# Editing a minibinder against a VapC family toxin

The target is a type II toxin-antitoxin system VapC family toxin from an unclassified Limnothrix.

Target sequence: MNRPVLLDTGPLVAVMNRRDQFHSWAQQEMAMLQPPLLTCEAILVEAWFLLGRVPNGRSSLLRFLNQSELRIGIQFAQEKDRLLELMQRYSSVPMSVADACLVRLSEKFPTGVVLTLDSDFLVYRRFDREPIPTIMPPPC

Starting binder: QEEEDLARFFRILAKFLGGEDMFLLFRSVLKRLRKYRRRSGGDDEEREEIEEMEEELEEAIRRLERALQ

A model of the two together, with the target as the first chain:
């Protein structure tokens, strides 16, 4: 079984924006993805906002959603109380709803890896204690 | 075209979220934009664009708050 990839906003936006400093890295990582590929609604909202001023950015996002095997792996309404608790715990880092959802996804799919540009995932913990497995671009 | 895509996207979200949940999602996007500003260090154009998006989103949140009162 392939290792689940838990997709964060950063790589999704970077792959669709040629001017993003991580565009090439995101293209390479996204080209290697195999199912299961999971995300949440909050990440799609963030990407939609960030891509609004990228030429064809929102169209690219919609095309990706239609053509990829990306699935929603968490139900916001069912998880809301836990997500708000996580956001409160990490309020000083901080933590968006999308970040909290990825922590929950990592708990639901413990063999999974978070694909992210956000080094705050080095601070967040799953199961209240464990480091979260991540794929990030190298420092240089 | 963009207006139709945006309206469809929000209609889909609205089926699963109440007004209070939309408010939480929009406030969370502000936290994401602040993180993007940290990443954008030396690129003044990118920082300015992000600041404009923050202002637009803050106004959208205020409008949503008024609508929920």
């Amino acid at each position: 079984m392939n290792r689940p990839v838990l997709l964060d906003t950063g790589p999704l936006v970077a792959v669709m924006n040629r001017r993003d400093q991580f565009h090439s890295w995101a293209q390479q990582e996204m080209a290697m993805l195999q199912p299961p590929l999971l995300t949440c609604e909050a990440i799609l909202v963030e990407a939609w906002f960030l891509l609004g001023r990228v030429p064809n950015g929102r169209s690219s996002l919609l095309r990706f959603l239609n053509q990829s095997e990306l699935r929603i792996g968490i139900q916001f309404a069912q998880e809301k109380d836990r997500l708000l608790e996580l956001m409160q715990r990490y309020s000083s880092v901080p933590m968006s709803v999308a970040d909290a959802c990825l922590v929950r996804l990592s708990e639901k799919f413990p063999t999974g890896v978070v694909l992210t540009l956000d080094s705050d995932f080095l601070v967040y913990r799953r199961f209240d204690r464990e480091p979260i497995p991540t794929i990030m671009p190298p420092p240089c | 075209q963009e207006e139709e895509d945006l309206a469809r996207f929000f209609r889909i979200l609205a089926k699963f979220l109440g007004g209070e949940d939309m408010f939480l999602l929009f406030r969370s996007v502000l936290k994401r934009l602040r993180k993007y500003r940290r990443r954008s260090g030396g690129d003044d154009e990118e920082r300015e664009e992000i600041e404009e998006m923050e202002e637009e989103l803050e106004e959208a949140i205020r409008r949503l708050e008024r609508a929920l009162q």

All structures and effects on binding here are computed, not measured, and reflect how a prediction model judges the interface.

## Step 1

What happens when the binder takes Y36F in helix 2 and L57M in helix 3?

Prediction: Binding is reduced, and the starting design remains the running best. Binder Tyr36 originally rests on target Leu50, and binder Leu57 on target Phe49. With the hydroxyl gone and leucine replaced by the more flexible methionine, no reliable pose emerges. Either edit could be responsible.

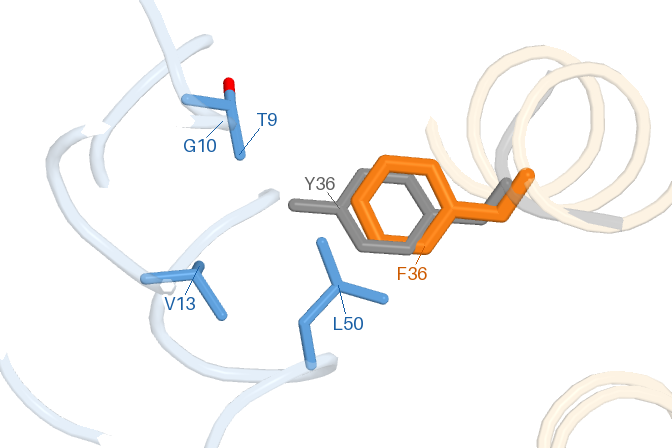
Y36F near target Thr9, Gly10, Val13 and Leu50, with the old side chain gray, the new one orange and target residues blue. Only one of the repeated predictions is pictured each time, with dashes for its possible hydrogen bonds; the text counts only contacts that most of the models share.

## Step 2

How does the binder fare with R8E and F16Y in helix 1, plus L24D in helix 2?

Prediction: Affinity is higher, and all three edits carry forward. Binder Arg8 has no lasting contact, whereas Glu8 meets target Leu62 and hydrogen-bonds to Asn66. Binder Phe16 only grazes target Ala77, while Tyr16 lies against Glu41 and Ile72, a mixed patch that may suit a ring with a polar tip. Position 24 stays peripheral. The pose also shifts, and no single edit can claim the gain.

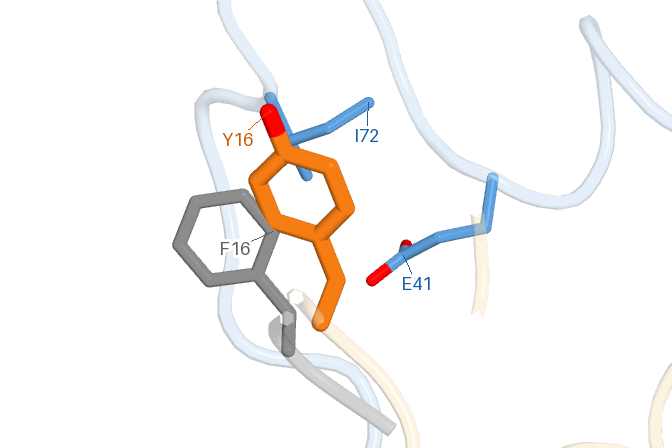
F16Y beside target Glu41 and Ile72, with the old binder laid onto the new pose.

## Step 3

What if two aspartates become hydrophobic, through D5L in helix 1 and D24F in helix 2?

Prediction: The variant outperforms in silico and becomes the running best. Binder position 5 trades a hydrogen bond to target Ser59 for contact with Trp48, keeping Leu62. Binder Asp24 only brushes target Lys80, but Phe24 sits against Phe76 and Val97. Covering these nonpolar surfaces plausibly explains the pair's benefit.

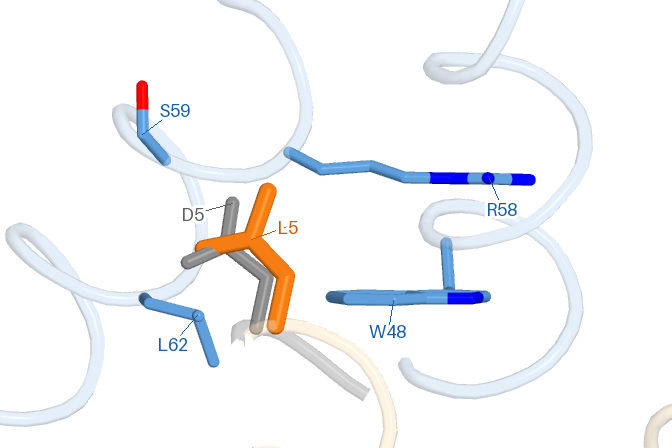
D5L among target Trp48, Arg58, Ser59 and Leu62.

## Step 4

What comes of L5I in helix 1 together with M53F in helix 3?

Prediction: Binding is greatly reduced, and both edits are dropped. Binder Ile5 keeps target Trp48 and Leu62 and adds Arg58, while position 53 moves from target Leu50 to Phe49. Binder Glu8 loses its hydrogen bond to target Asn66. Branching near the backbone at 5 or a rigid ring at 53 may disturb the fit.

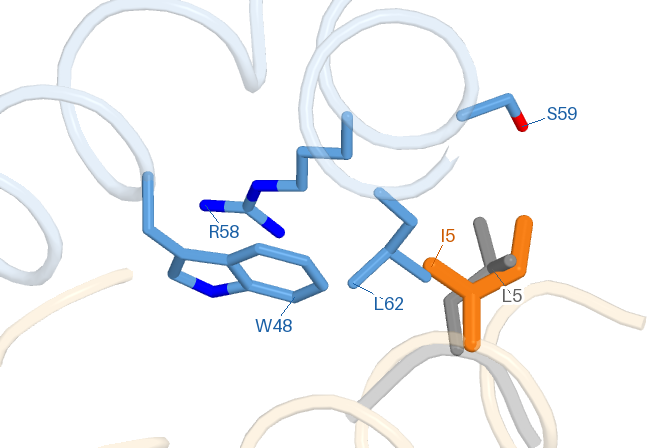
L5I with target Trp48, Arg58, Ser59 and Leu62.

## Step 5

How does shortening a helix 3 side chain with L57A affect the binder?

Prediction: It binds more tightly, so Ala57 joins the running best. Alanine still touches target Phe49, and binder Val29 and Glu56 now reach that ring too. Binder Leu5 also gains target Ser59. The smaller side chain probably lets its neighbours settle around Phe49.

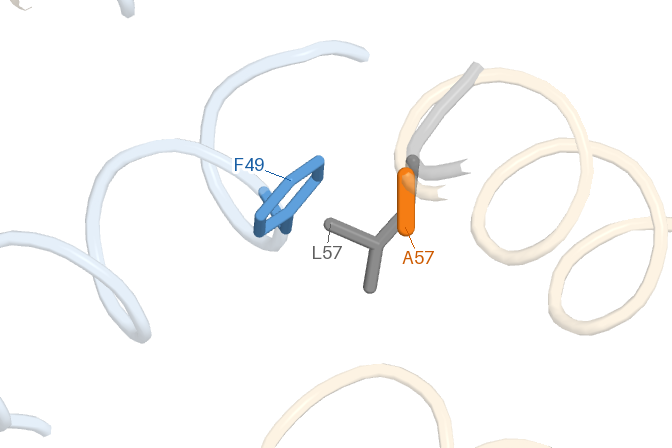
L57A next to target Phe49.

## Step 6

What does E48L, also in helix 3, do?

Prediction: Binding is essentially unchanged, and the running best keeps Glu48. Neither side chain holds a consistent contact with the target, so swapping charge for hydrophobicity here probably offers the interface nothing.

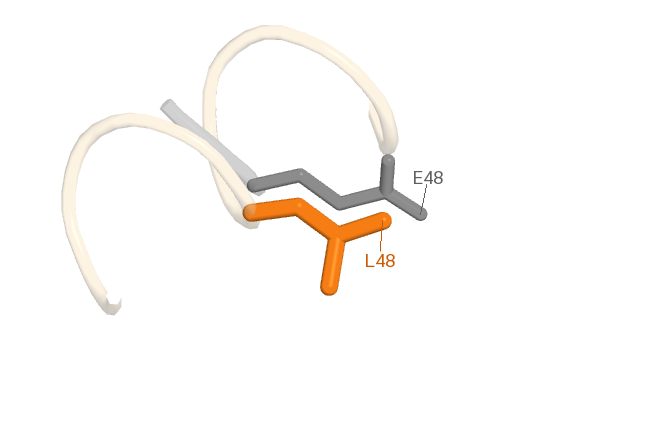
E48L, with no target residue close enough to be drawn.

## Step 7

What follows from exchanging a ring for a branched chain in helix 1, with Y16L?

Prediction: Affinity is far lower, so Tyr16 stays. The binder's tyrosine spans target Glu41 and Ile72, but with leucine the complex cannot be modelled with confidence. Its reach, flat ring or hydroxyl may be needed, since hydrophobicity alone appears insufficient.

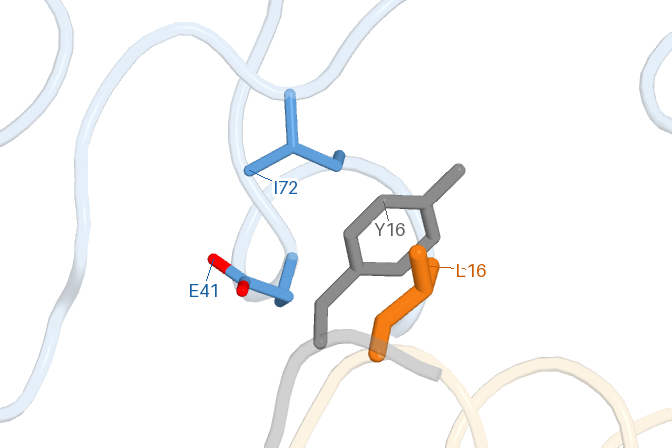
Y16L beside target Glu41 and Ile72.

## Step 8

How do I12K in helix 1 and E56Q and A60G in helix 3 play out together?

Prediction: The effect is strongly negative, and none is kept. Binder Lys12 retains isoleucine's contact with target Leu65, adds Leu62 and hydrogen-bonds to Asn66. Binder Gln56 loses target Phe49, and the salt bridge to Arg58 becomes a hydrogen bond. Binder Gly60 gives up a faint touch on target Phe49. Charge beside leucines, weaker charge pairing or a floppier helix could each outweigh the added contacts.

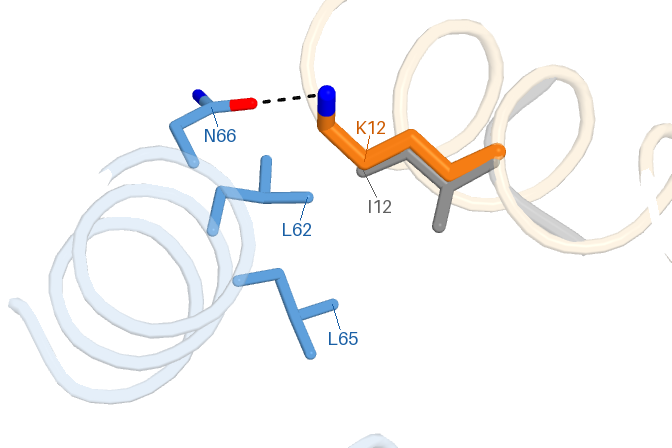
I12K near target Leu62, Leu65 and Asn66.

## Step 9

What is the effect of a polar side chain in helix 1, through L13N?

Prediction: The variant underperforms badly in silico and is set aside. Binder Leu13 only skims target Glu41, Leu44 and Val45, yet asparagine leaves the pose uncertain. Those light contacts hardly explain the loss; leucine may also support the binder's own fold.

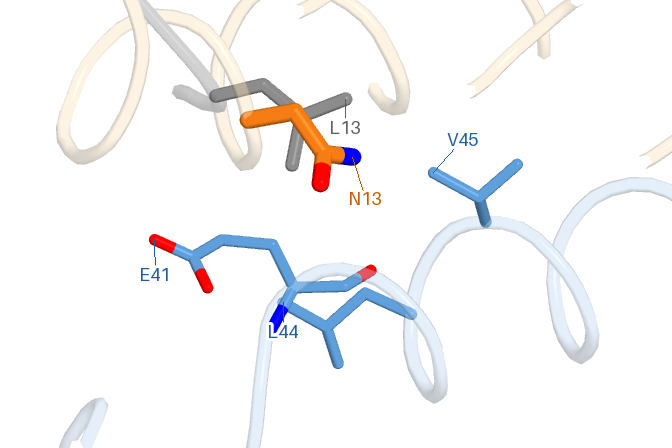
L13N near target Glu41, Leu44 and Val45, with the variant laid onto the earlier pose.

## Step 10

Where do E8Q in helix 1 and L25W in helix 2 lead?

Prediction: The binder binds much more weakly, and the running best stands. Beforehand, binder Glu8 engages target Leu62 and Asn66, and binder Leu25 fits against target Glu41, Ala42 and Phe76. Afterwards, no dependable placement is found. Tryptophan may crowd that site, though the lost charge could also matter.

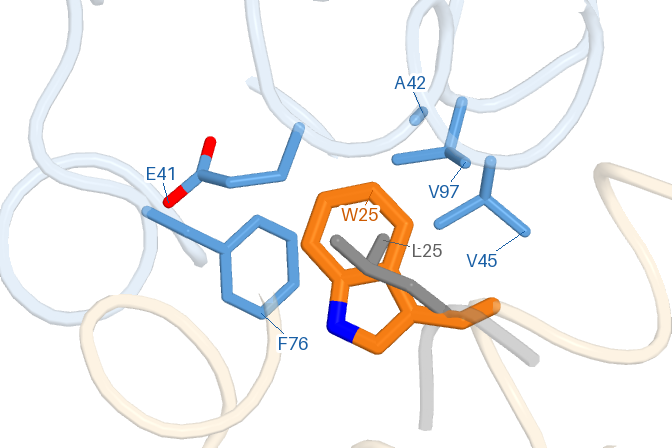
L25W among target Glu41, Ala42, Val45, Phe76 and Val97.

## Step 11

What does one added hydroxyl do, with F26Y in helix 2?

Prediction: Binding is sharply reduced, so Phe26 remains. The binder's phenylalanine lies on target Val45 and Phe49, while the tyrosine variant has no convincing pose. This nonpolar patch probably offers a hydroxyl neither room nor a hydrogen-bond partner.

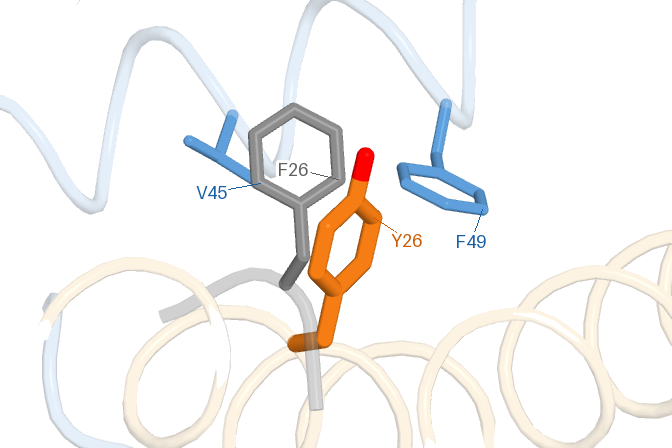
F26Y facing target Val45 and Phe49.

## Step 12

What if F26Y comes with D21S, also in helix 2?

Prediction: Affinity is again far below the running best, and both edits are discarded. Binder Ser21 keeps target Phe76 but lacks aspartate's salt bridge to Lys80. Binder Tyr26 leaves target Val45 and scarcely meets Phe49. In the shifted pose, binder Ser28 gains hydrogen bonds to target Glu46 and Ser96, while binder Glu8 loses its contacts. F26Y alone is already costly, so serine's share is unknown.

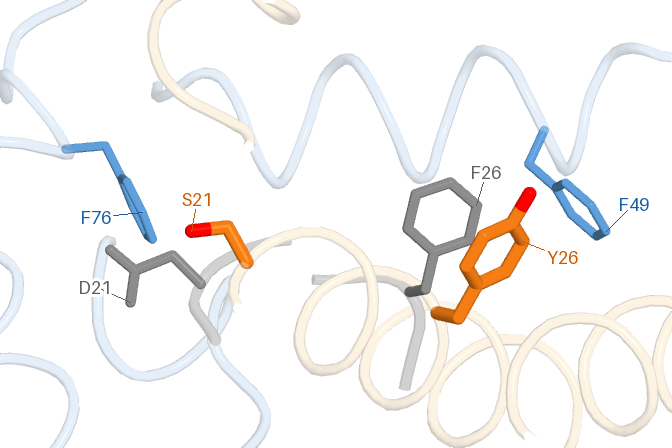
D21S and F26Y with target Phe49 and Phe76, the old binder laid onto the new pose.

## Step 13

How does the binder respond to F9W and Y16R in helix 1?

Prediction: The effect is heavily negative, and neither edit carries forward. Binder Phe9 nestles among target Leu44, Val45, Trp48 and Leu62, while binder Tyr16 covers target Glu41 and Ile72. Replacing both leaves the binder without a trustworthy position. Tryptophan may overfill the pocket, or arginine, like leucine, may be a poor substitute for tyrosine.

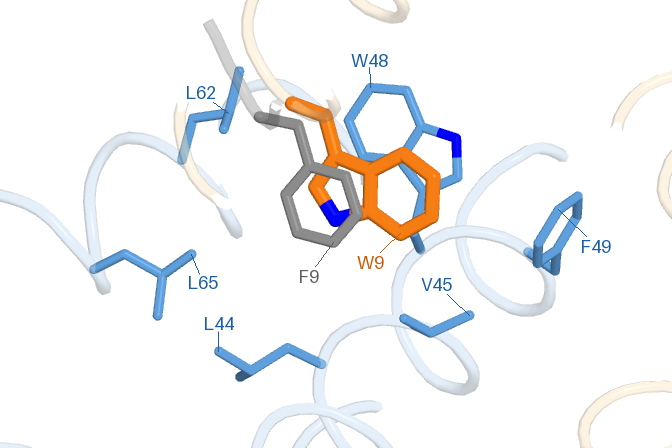
F9W amid target Leu44, Val45, Trp48, Phe49, Leu62 and Leu65.

## Step 14

What results from D21K and L25F in helix 2?

Prediction: Binding is much weaker, leaving the running best in place. Binder Asp21 pairs with target Lys80, so lysine could turn attraction into repulsion. Phenylalanine may also be too bulky for binder Leu25's site by target Ala42. With the pose unresolved, both explanations remain guesses.

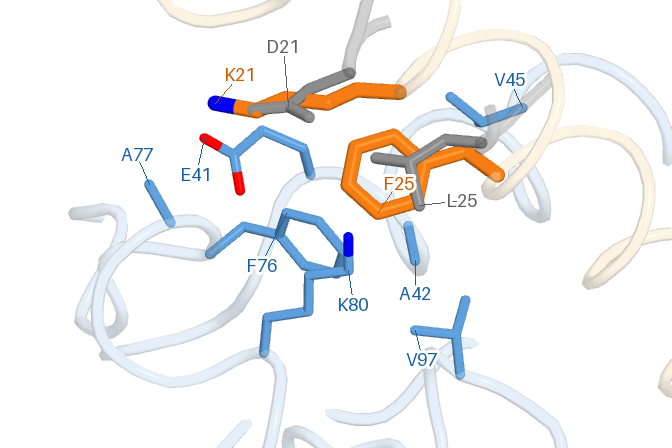
L25F and D21K near target Glu41, Ala42, Val45, Phe76, Lys80 and Val97.

## Step 15

What does adding a negative charge to helix 2 with S28D bring?

Prediction: Binding is improved, and this becomes the running best. Binder Ser28 is only just in reach of target Val97, whereas Asp28 rests against it. Binder Leu25 also regains target Val45. The longer side chain may seat helix 2 better, although these contacts do not reveal a role for its charge.

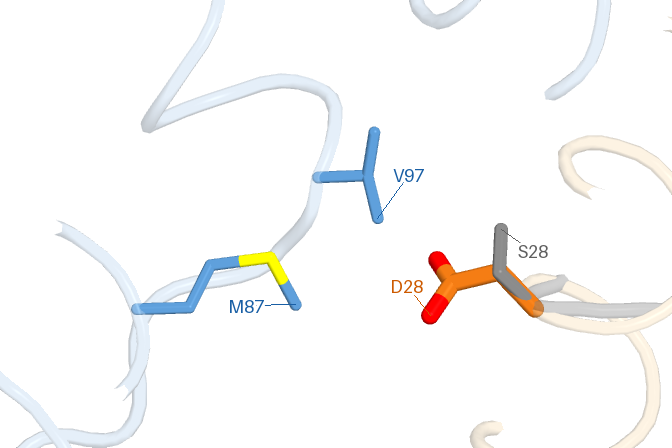
S28D near target Met87 and Val97.

## Step 16

What happens when A57P places proline in helix 3?

Prediction: The variant underperforms by a wide margin in silico, so Ala57 stays. Proline still touches target Phe49, and binder Leu33 gains target Leu50, so contacts do not explain the drop. Lacking a backbone amide hydrogen, proline probably strains the helix.

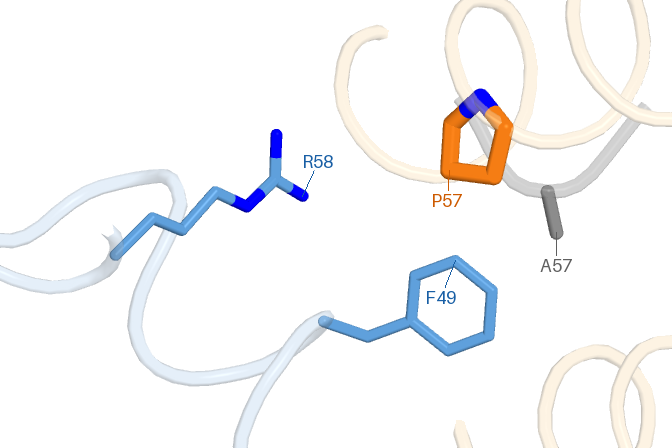
A57P beside target Phe49 and Arg58.

## Step 17

How do D21Q in helix 2 and A57S in helix 3 compare with the running best?

Prediction: Affinity is much lower, and both are dropped. Binder Gln21 keeps target Phe76 and adds Ala77 but loses the salt bridge to Lys80. Binder Ser57 still meets target Phe49, a ring that binder Ala60 gains and Glu56 loses. The missing charge pair or serine's polarity could be the cause.

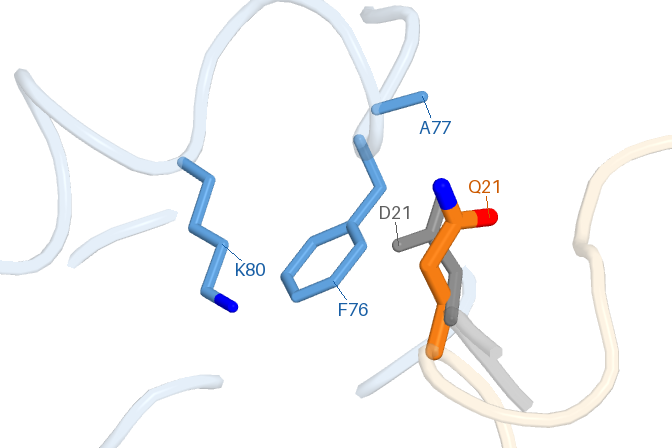
D21Q near target Phe76, Ala77 and Lys80.

## Step 18

What does M53A in helix 3 do?

Prediction: The effect is positive, and the edit is kept. Binder Met53 contacts only target Leu50, but alanine reaches Phe49 as well, suggesting a closer approach. Elsewhere, binder Leu13, Tyr16 and Phe24 gain target Val45, Gln75 and Leu84, respectively, while binder Leu5, Leu25 and Val29 lose target Trp48, Phe76 and Phe49.

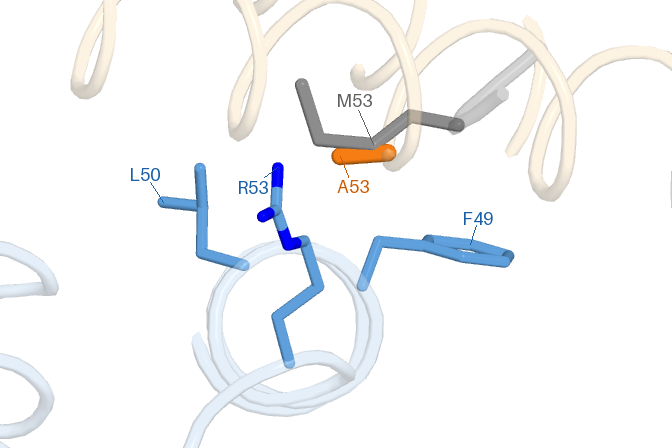
M53A with target Phe49, Leu50 and Arg53.

## What this target wants

The best design overall comes from step 18 and carries D5L, R8E, F16Y, L24F, S28D, M53A and L57A. It is predicted to bind far more tightly than the start, with a confidently modelled interface.

Final binder: QEEELLAEFFRILAKYLGGEDMFFLFRDVLKRLRKYRRRSGGDDEEREEIEEAEEEAEEAIRRLERALQ

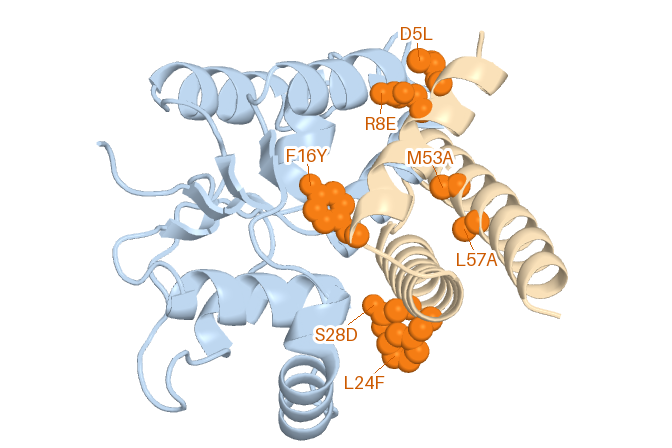
The final complex, with the target pale blue, the binder pale orange and side chains that differ from the start as orange spheres.

The predictions favor a nonpolar centre: binder Leu5, Phe9, Leu13, Leu25 and Phe26 cover the target surface around Val45, Trp48, Phe49 and Leu62. Binder Tyr16 suits target Glu41 and Ile72, and binder Phe24 covers target Phe76 and Leu84. At binder positions 53 and 57, facing target Phe49, they favor small, helix-friendly alanine.

Polar contacts border this centre. In the final model, binder Asp21 pairs with target Lys80, binder Glu56 with target Arg58, and binder Asp28 hydrogen-bonds to the backbone of target Val97. Binder Arg32, never edited, meets the target's acidic Asp8, Glu46, Asp99 and Asp118.

The predictions argue against leucine at binder position 16, asparagine at 13, tyrosine at 26 and proline at 57. Larger rings at 9, 25 and 53 and loss of the negative charge at 21 also look unfavorable, though each is tested only alongside other edits.